# An antibody Fv against an archaeal PIN domain protein

The target is a PIN domain-containing protein from Archaea. All structures and binding outcomes here come from computational prediction, with no experimental measurement.

Target sequence: MPAVDTEALFAFNPKDSKHEQVIELLKRQSDVIAPDTALLEFQIVVRNRRRKATEVRKAMLALREALARYEVKEASTLTSSVLVHQCELEEEYELSYFDSLVAASALALDQKIISDDEAFDRIPDLERVPLSKS

Starting Fv: VH: QVQLQQSGAELMKPGASVKISCKATGYTPTMGVIEWVKQRPGHGLEWIGEIKADNGNTHYNEKFKGKATFTADKSSNTAYMQLSSLTSEDSAVYYCARFVSLPGDRMYYWGQGTSVTVSS VL: DIKMTQSPSSMYASLGERVTITCKASQDIKEILNWFQQKPGKSPKTLIYRASTLVDGVPSRFSGSGSGQDYSLTISSLEYEDMGIYYCLQRKEKPLTFGSGTKLEIK

In silico complex, binder last:
């Protein structure tokens, strides 16, 4: 049950430059999960771009519809245990706050993350599945 | 509940090469990073380096560059360390180890050790 | 490379005594330090991770403390089964480095 990061969530939009890549990946990967920590960061990014909660709500509804269309399930991972682990990952592997938070979610799930961010490779127990073919 | 099983003891001649295996068994969703450690009698523990099994990335302690080479076979859950150009200074017990860092588990799992003896 | 200075190198103590072993790092390691116990002919066993967190199944008489460059392992009341060699390990940066070890013997 590999977890998507926030960049991958944005790629569900057909206008995103990585849309084709994420759709192709969903053909190869079963049981893809959207963790609550990635969903939180998605909303924070959208809030930074828009002025009104009503516009943010429209974006969240569009994401929810895309998750349903592509059969991506959501998972609750945000616990005090995951938050403690996030702090450790941030310090030990020099990750950003949200990268370490999403990584801690993935480590609590299946230890796999769908992302093109090579920073995740620093985490020993995390396997990165790139969106980009090489 | 990770278990690491290492290959058996080796008696080697100077100048030869030896390859030590470390097989991960038990519940292991990933192999993670396998670390290699040298222990000579009276000299404590020395970190040789590591390999991340899923992508093959390695990191060597500079002291062991050219001496040790790491590989991993993800399909068999086995990591390997090759020691080349053996000398008497390479006589030691060699451990593989894995540091697990998950929300519910933070500890090192150690193999049983492999004794390498280099004699003329 | 981060040097770990461990002391003492060996010690004798009596059953029930409080024992303290120290490790000093050559630079700030931000509490990214583990403690191990090794008995003769056996692999090391993890006691403590991140300086102070006791691994499940390790007796509560073991504790770790410290920050920055200075760390310690304490056994509050020594038991016969605690004999062995103790090592610290820093994981702040590569190469990972161990302390030189402390041999603990019971009189």
């Amino acid at each position: 049950m590999p977890a998507v990061d926030t960049e991958a969530l944005f790629a569900f939009n057909p206008k995103d430059s990585k849309h084709e890549q994420v759709i192709e990946l969903l053909k190869r990967q079963s049981d893809v999960i959207a963790p609550d920590t990635a969903l939180l960061e998605f909303q924070i990014v959208v809030r930074n771009r828009r002025r009104k909660a009503t516009e943010v709500r429209k974006a969240m509804l569009a994401l929810r519809e895309a998750l349903a269309r592509y059969e991506v399930k959501e998972a609750s991972t945000l616990t005090s245990s995951v938050l403690v682990h996030q702090c450790e990952l941030e310090e030990e592997y020099e990750l950003s706050y949200f990268d370490s938070l999403v990584a801690a979610s993935a480590l609590a799930l299946d230890q796999k993350i769908i992302s093109d961010d090579e920073a995740f490779d620093r985490i020993p127990d995390l396997e990165r599945v790139p969106l980009s073919k090489s | 509940q990770v278990q690491l099983q290492q290959s058996g003891a080796e008696l080697m001649k100077p100048g030869a090469s030896v390859k030590i295996s470390c097989k991960a068994t038990g519940y292991t969703p990933t192999m993670g990073v396998i670390e290699w450690v040298k222990q000579r009698p009276g000299h404590g523990l020395e970190w040789i380096g590591e390999i991340k099994a899923d992508n093959g990335n390695t990191h060597y302690n500079e002291k062991f560059k050219g001496k040790a080479t790491f590989t991993a076979d993800k399909s068999s859950n086995t990591a390997y360390m090759q020691l080349s150009s053996l000398t008497s200074e390479d006589s030691a017990v060699y451990y593989c180890a894995r540091f697990v860092s998950l929300p519910g588990d933070r500890m090192y799992y150690w193999g049983q050790g492999t004794s390498v003896t280099v004699s003329s | 490379d981060i040097k770990m200075t461990q002391s003492p190198s060996s010690m004798y103590a009596s059953l029930g005594e409080r024992v303290t072993i120290t490790c000093k790092a050559s630079q700030d390691i931000k509490e990214i330090l583990n403690w191990f116990q090794q008995k003769p002919g056996k692999s090391p066993k993890t006691l403590i991770y991140r300086a102070s967190t006791l691994v499940d199944g390790v007796p509560s008489r073991f504790s770790g403390s410290g920050s920055g460059q200075d760390y310690s392992l304490t056994i509050s009341s020594l038991e016969y089964e605690d004999m062995g060699i103790y090592y610290c390990l820093q994981r702040k940066e590569k190469p990972l480095t161990f302390g030189s070890g402390t041999k603990l013997e019971i009189k």

Residues are numbered sequentially along each chain, and those without a VH or VL label belong to the target.

The starting design spans an acidic helix and a nearby loop. VH R106 forms a salt bridge with E88 on the helix, while VL R50 and VL R91 pair with E92. At the loop, VH R98 pairs with D125, VH V33 rests on P124, and VH K52 hydrogen-bonds to the backbone. Each trial modifies the baseline, the best design so far.

## Trial 1: VH P29K and D54S

VH P29K with D54S is predicted to be beneficial and becomes the baseline. In CDR-H1, proline only packs against Q111. Lysine keeps that contact and adds a salt bridge to D110 and a hydrogen bond to the L109 backbone. In CDR-H2, serine lies against E127 as aspartate did, but without a like charge. Both changes suit an acidic surface, and either could explain the gain.

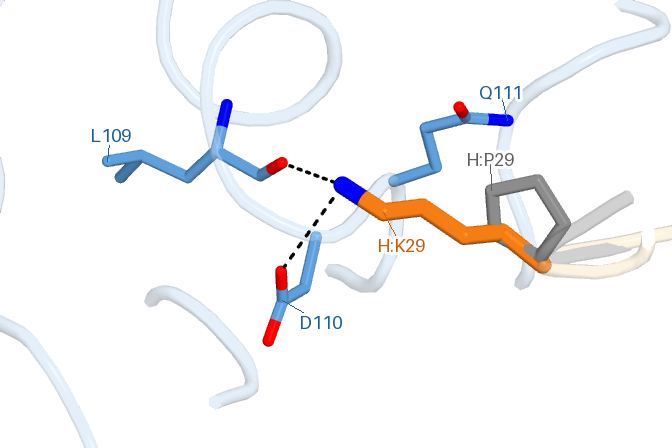
VH P29K near L109, D110 and Q111, with the old side chain gray, the new one orange and target residues blue. Only one of the repeated predictions is pictured each time, with dashes for its possible hydrogen bonds; only those that persist from model to model count as bonds in the text.

## Trial 2: VH K29T and F99Y

The pair VH K29T and F99Y is inferior by the score and is discarded. Threonine hydrogen-bonds to Q111 but gives up the bonds to L109 and D110. In CDR-H3, tyrosine only grazes the target, much as phenylalanine does. The cost cannot be assigned to either mutation alone.

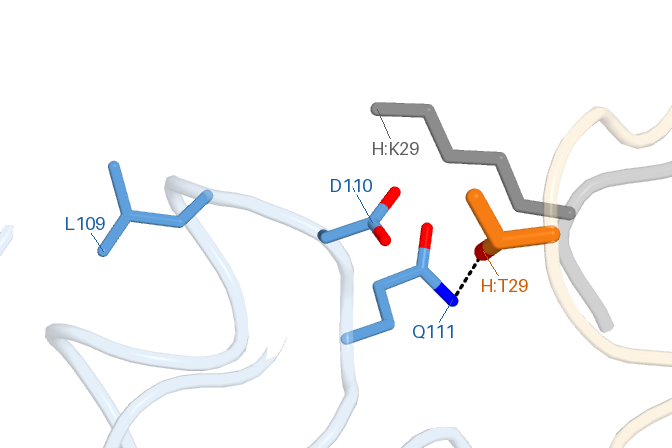
VH K29T beside L109, D110 and Q111.

## Trial 3: VH S54G, VH P103V and VL R50N

With VH S54G, VH P103V and VL R50N, the Fv is far less likely to bind, by the model. No reliable pose emerges, so only the baseline's contacts offer clues. VH S54 lies against E127, VH P103 meets S81, L107 and A108, and VL R50 pairs with E92. Removing that positive charge is one plausible cause.

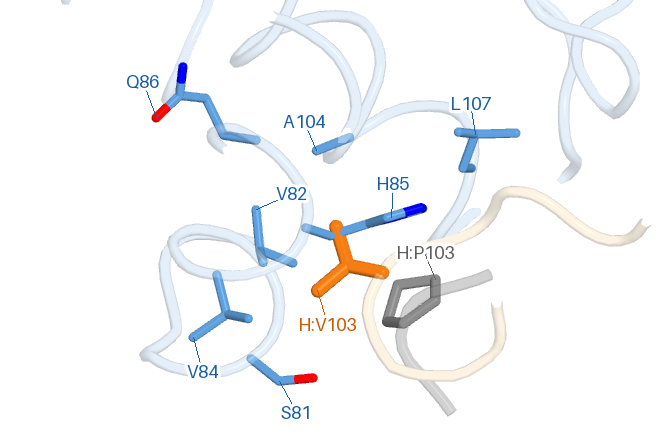
VH P103V overlaid on the earlier pose, near S81, V82, H85 and L107.

## Trial 4: VH D105Y and R106S

VH D105Y with R106S is computed to be favorable, and both mutations are carried forward. Neither residue at VH 105 holds a steady contact, and serine abandons the arginine's salt bridge to E88 and packing on H85. Meanwhile, VH P103 gains packing against S81, V82 and H85. Removing the bulky arginine may let CDR-H3 settle against this helix, although the mutations are not tested separately.

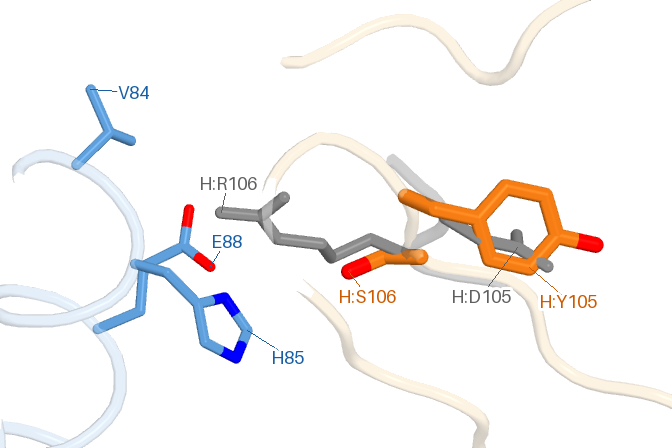
VH R106S and D105Y with V84, H85 and E88.

## Trial 5: VH S101H and P103I

Together, VH S101H and P103I are predicted to be neutral, so the baseline stands. Histidine retains serine's backbone hydrogen bonds to H85 and D125 and adds bonds to E88 and E92. Isoleucine packs on S81, H85 and A108 but loses proline's contacts with V82 and L107. These gains and losses may cancel.

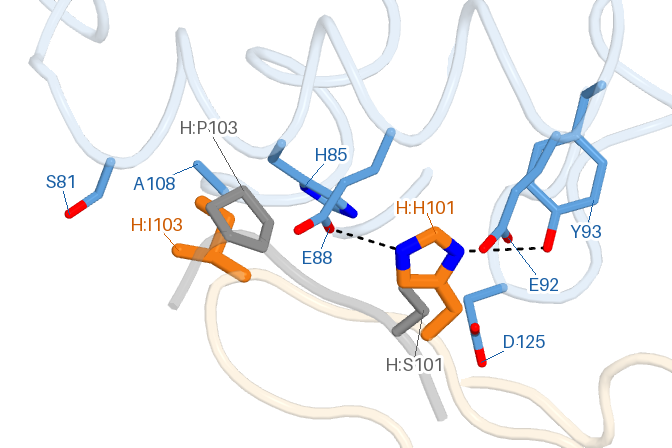
VH S101H and P103I among S81, H85, E88, E92 and A108.

## Trial 6: VH L102Y, VL Y49P and VL R91H

Combining VH L102Y, VL Y49P and VL R91H gives a much poorer predicted binder, which is set aside. Leucine packs against L107, Q111 and D125, whereas the larger tyrosine merely brushes H85 and E88, suggesting a poor fit. Histidine in CDR-L3 loses the salt bridge to E92, and proline at VL 49 may distort the framework. The VH R98 bridge to D125 also disappears.

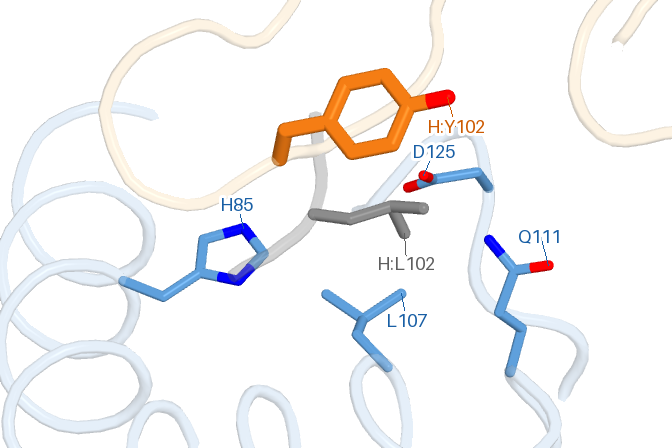
VH L102Y with H85, L107, Q111 and D125.

## Trial 7: VH P103I and S106R

VH P103I with S106R is computed to be unfavorable and is not kept. Arginine restores the bridge to E88, while isoleucine touches S81, V82 and H85 but loses L107 and A108. As in trial 4, the design with this salt bridge fares worse, so an extra charge pair is no guarantee of improvement.

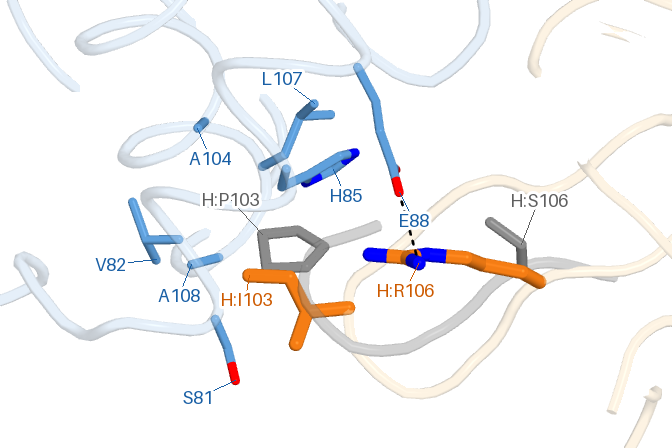
VH P103I and S106R near S81, V82, H85 and E88.

## Trial 8: VH K29P and S106Q

VH K29P with S106Q is about level by the score, leaving the baseline unchanged. Proline retains only the packing on Q111, and glutamine lightly touches H85 and E88, where serine has no steady contact. Unless glutamine compensates for the loss, the lysine's bridge to D110 matters less than its appearance suggests.

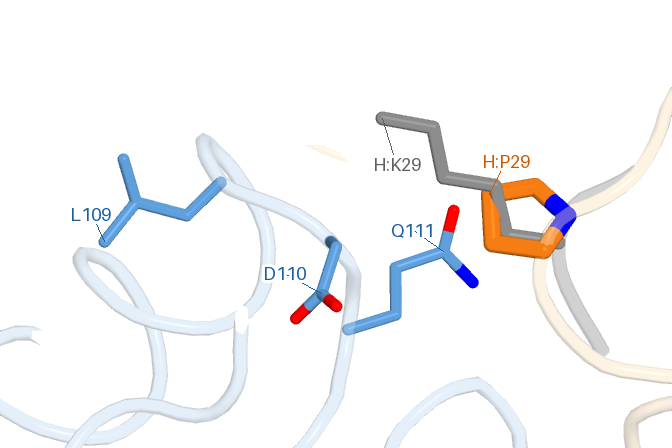
VH K29P next to L109, D110 and Q111.

## Trial 9: VH K29P, F99R and P103L

The combination of VH K29P, F99R and P103L is predicted to be strongly deleterious and is dropped. Arginine packs on P124, but leucine keeps none of the helix contacts at VH 103. VH R98 and VH L102 both lose their hold on D125. Since VH K29P is tolerated in trial 8, the CDR-H3 mutations are the likelier causes.

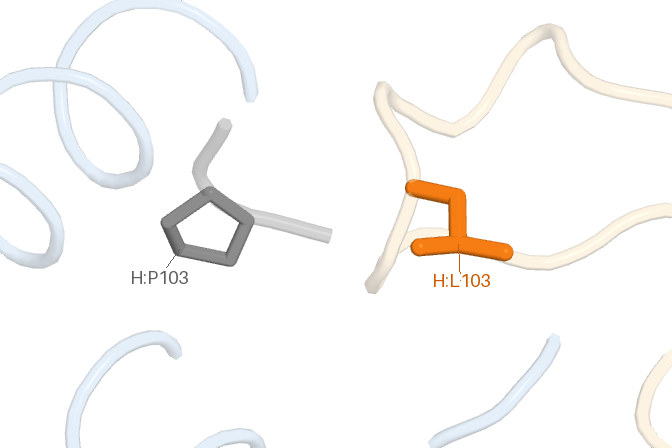
VH P103L with the old binder overlaid on the new pose, and no target residue near enough to draw.

## Trial 10: VH N57D and S101T

VH N57D and S101T make a poorer predicted binder, and the baseline stays. Aspartate puts a negative charge near D121, which asparagine only skims. Threonine bonds to H85 and keeps the backbone bond to D125, but loses the backbone bond to H85. VH L102 also stops packing on D125. Repulsion, a displaced loop or both could be responsible.

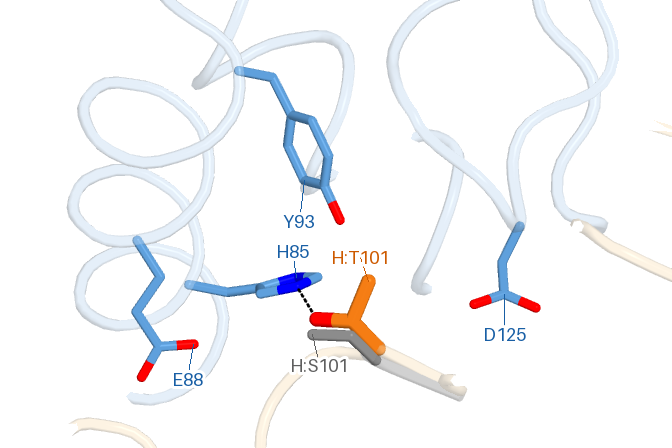
VH S101T amid H85, E88, Y93 and D125.

## Trial 11: VH V33E and VL R91N

VH V33E with VL R91N is far inferior by the score and is rejected. The model finds no dependable pose. Glutamate replaces a nonpolar contact on P124 with a charge near the acidic loop, and asparagine cannot form the salt bridge to E92. Both changes probably weaken charge complementarity.

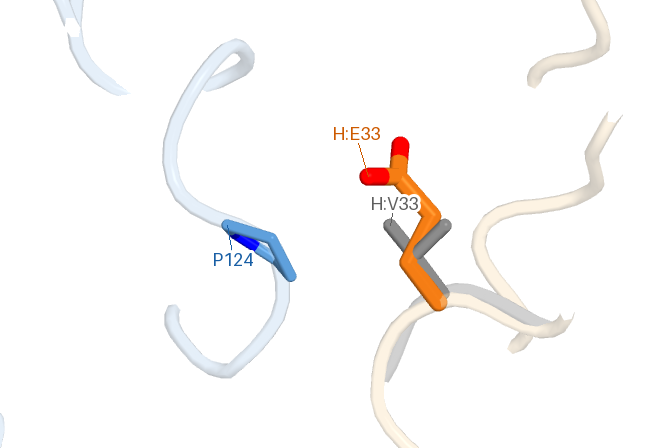
VH V33E beside P124.

## Trial 12: VH K52L and S101P

An Fv carrying VH K52L and S101P is much less likely to bind, by the model, and is not retained. Its placement is uncertain. Leucine's side chain cannot replace the lysine's hydrogen bonds to the backbone of D121, I123 and L126. Proline lacks an amide hydrogen and may disrupt the backbone bonds from VH 101 to H85 and D125.

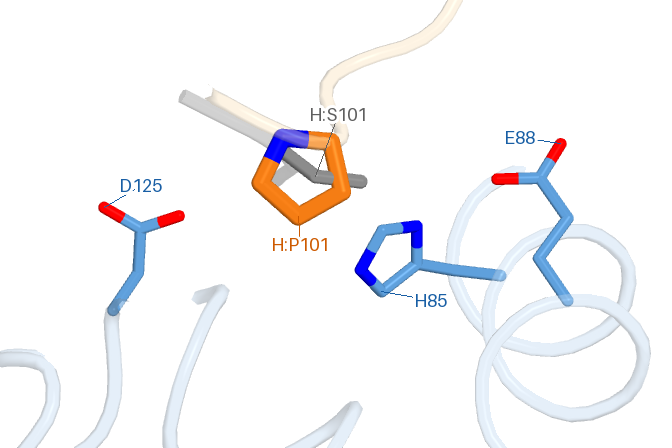
VH S101P superimposed on the earlier pose, with H85, E88 and D125.

## Trial 13: VH S101H, P103I and Y105D

VH S101H, P103I and Y105D together are superior by the score and form the new baseline. Histidine keeps the backbone bonds and adds packing and hydrogen bonds with E88 and Y93. Isoleucine covers S81, V82 and H85, giving up L107 and A108. Only VH Y105D separates this design from the neutral one in trial 5, so it tips the balance here. It makes no steady contact, and an effect on loop shape is only a guess.

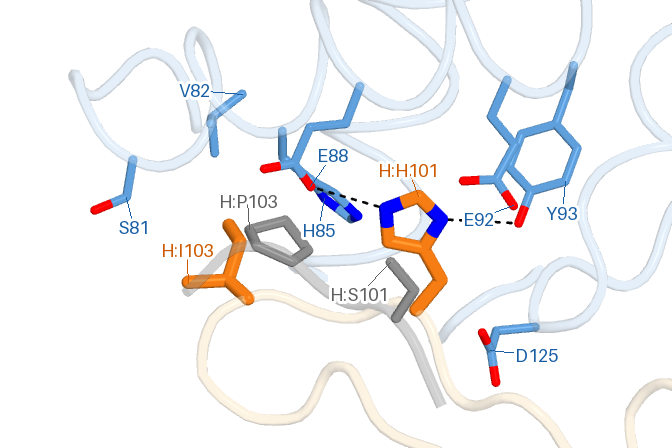
VH S101H and P103I against S81, V82, H85, E88 and Y93.

## Trial 14: VH F99E and L102D

VH F99E with L102D is computed to be highly unfavorable and is discarded. Glutamate, replacing a lightly touching phenylalanine, brings a like charge close to E92. Aspartate loses all of leucine's packing on L107, Q111 and D125, and the bond from VH H101 to E88 goes too. Repulsion and lost nonpolar contact probably both contribute.

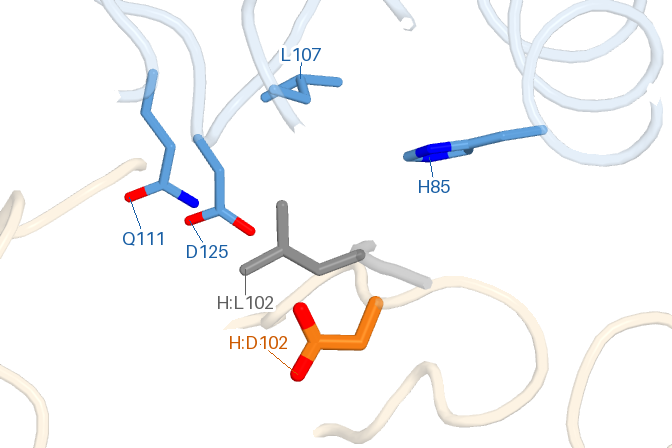
VH L102D near H85, L107, Q111 and D125.

## The resulting design

The best design comes from trial 13. It carries VH P29K, D54S, S101H, P103I and R106S, with VH 105 back at aspartate and VL unchanged. It is a far better predicted binder than the start, with a confidently modelled interface.

Final Fv: VH: QVQLQQSGAELMKPGASVKISCKATGYTKTMGVIEWVKQRPGHGLEWIGEIKASNGNTHYNEKFKGKATFTADKSSNTAYMQLSSLTSEDSAVYYCARFVHLIGDSMYYWGQGTSVTVSS VL: DIKMTQSPSSMYASLGERVTITCKASQDIKEILNWFQQKPGKSPKTLIYRASTLVDGVPSRFSGSGSGQDYSLTISSLEYEDMGIYYCLQRKEKPLTFGSGTKLEIK

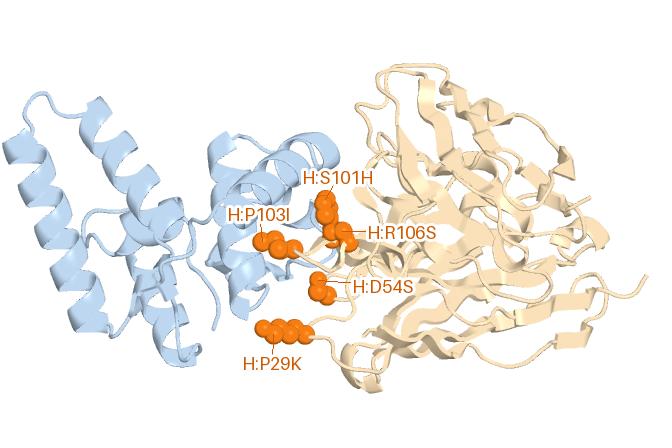
The final complex, with the target pale blue, the binder pale orange and side chains that differ from the start as orange spheres.

## What this target wants

The predictions favor well-placed positive charges: VL R50 and VL R91 at E92, VH R98 at D125, and VH K52 against the loop backbone. VH K29 suits D110 but appears replaceable, and serine serves beside E127 at VH 54.

They also favor aliphatic packing, with VH V33 on P124, VH L102 between L107, Q111 and D125, and proline or isoleucine at VH 103 against the helix. VH 101 should preserve its backbone bonds. Histidine there reaches E88 and Y93, and fares best alongside VH I103 and D105.

The predictions discourage new acids facing the target at VH 33, 57, 99 or 102, arginine at VH 106, proline at VH 101, and removal of the basic residues at VH 52, VL 50 and VL 91. Because every trial combines mutations, these preferences for individual positions remain inferences.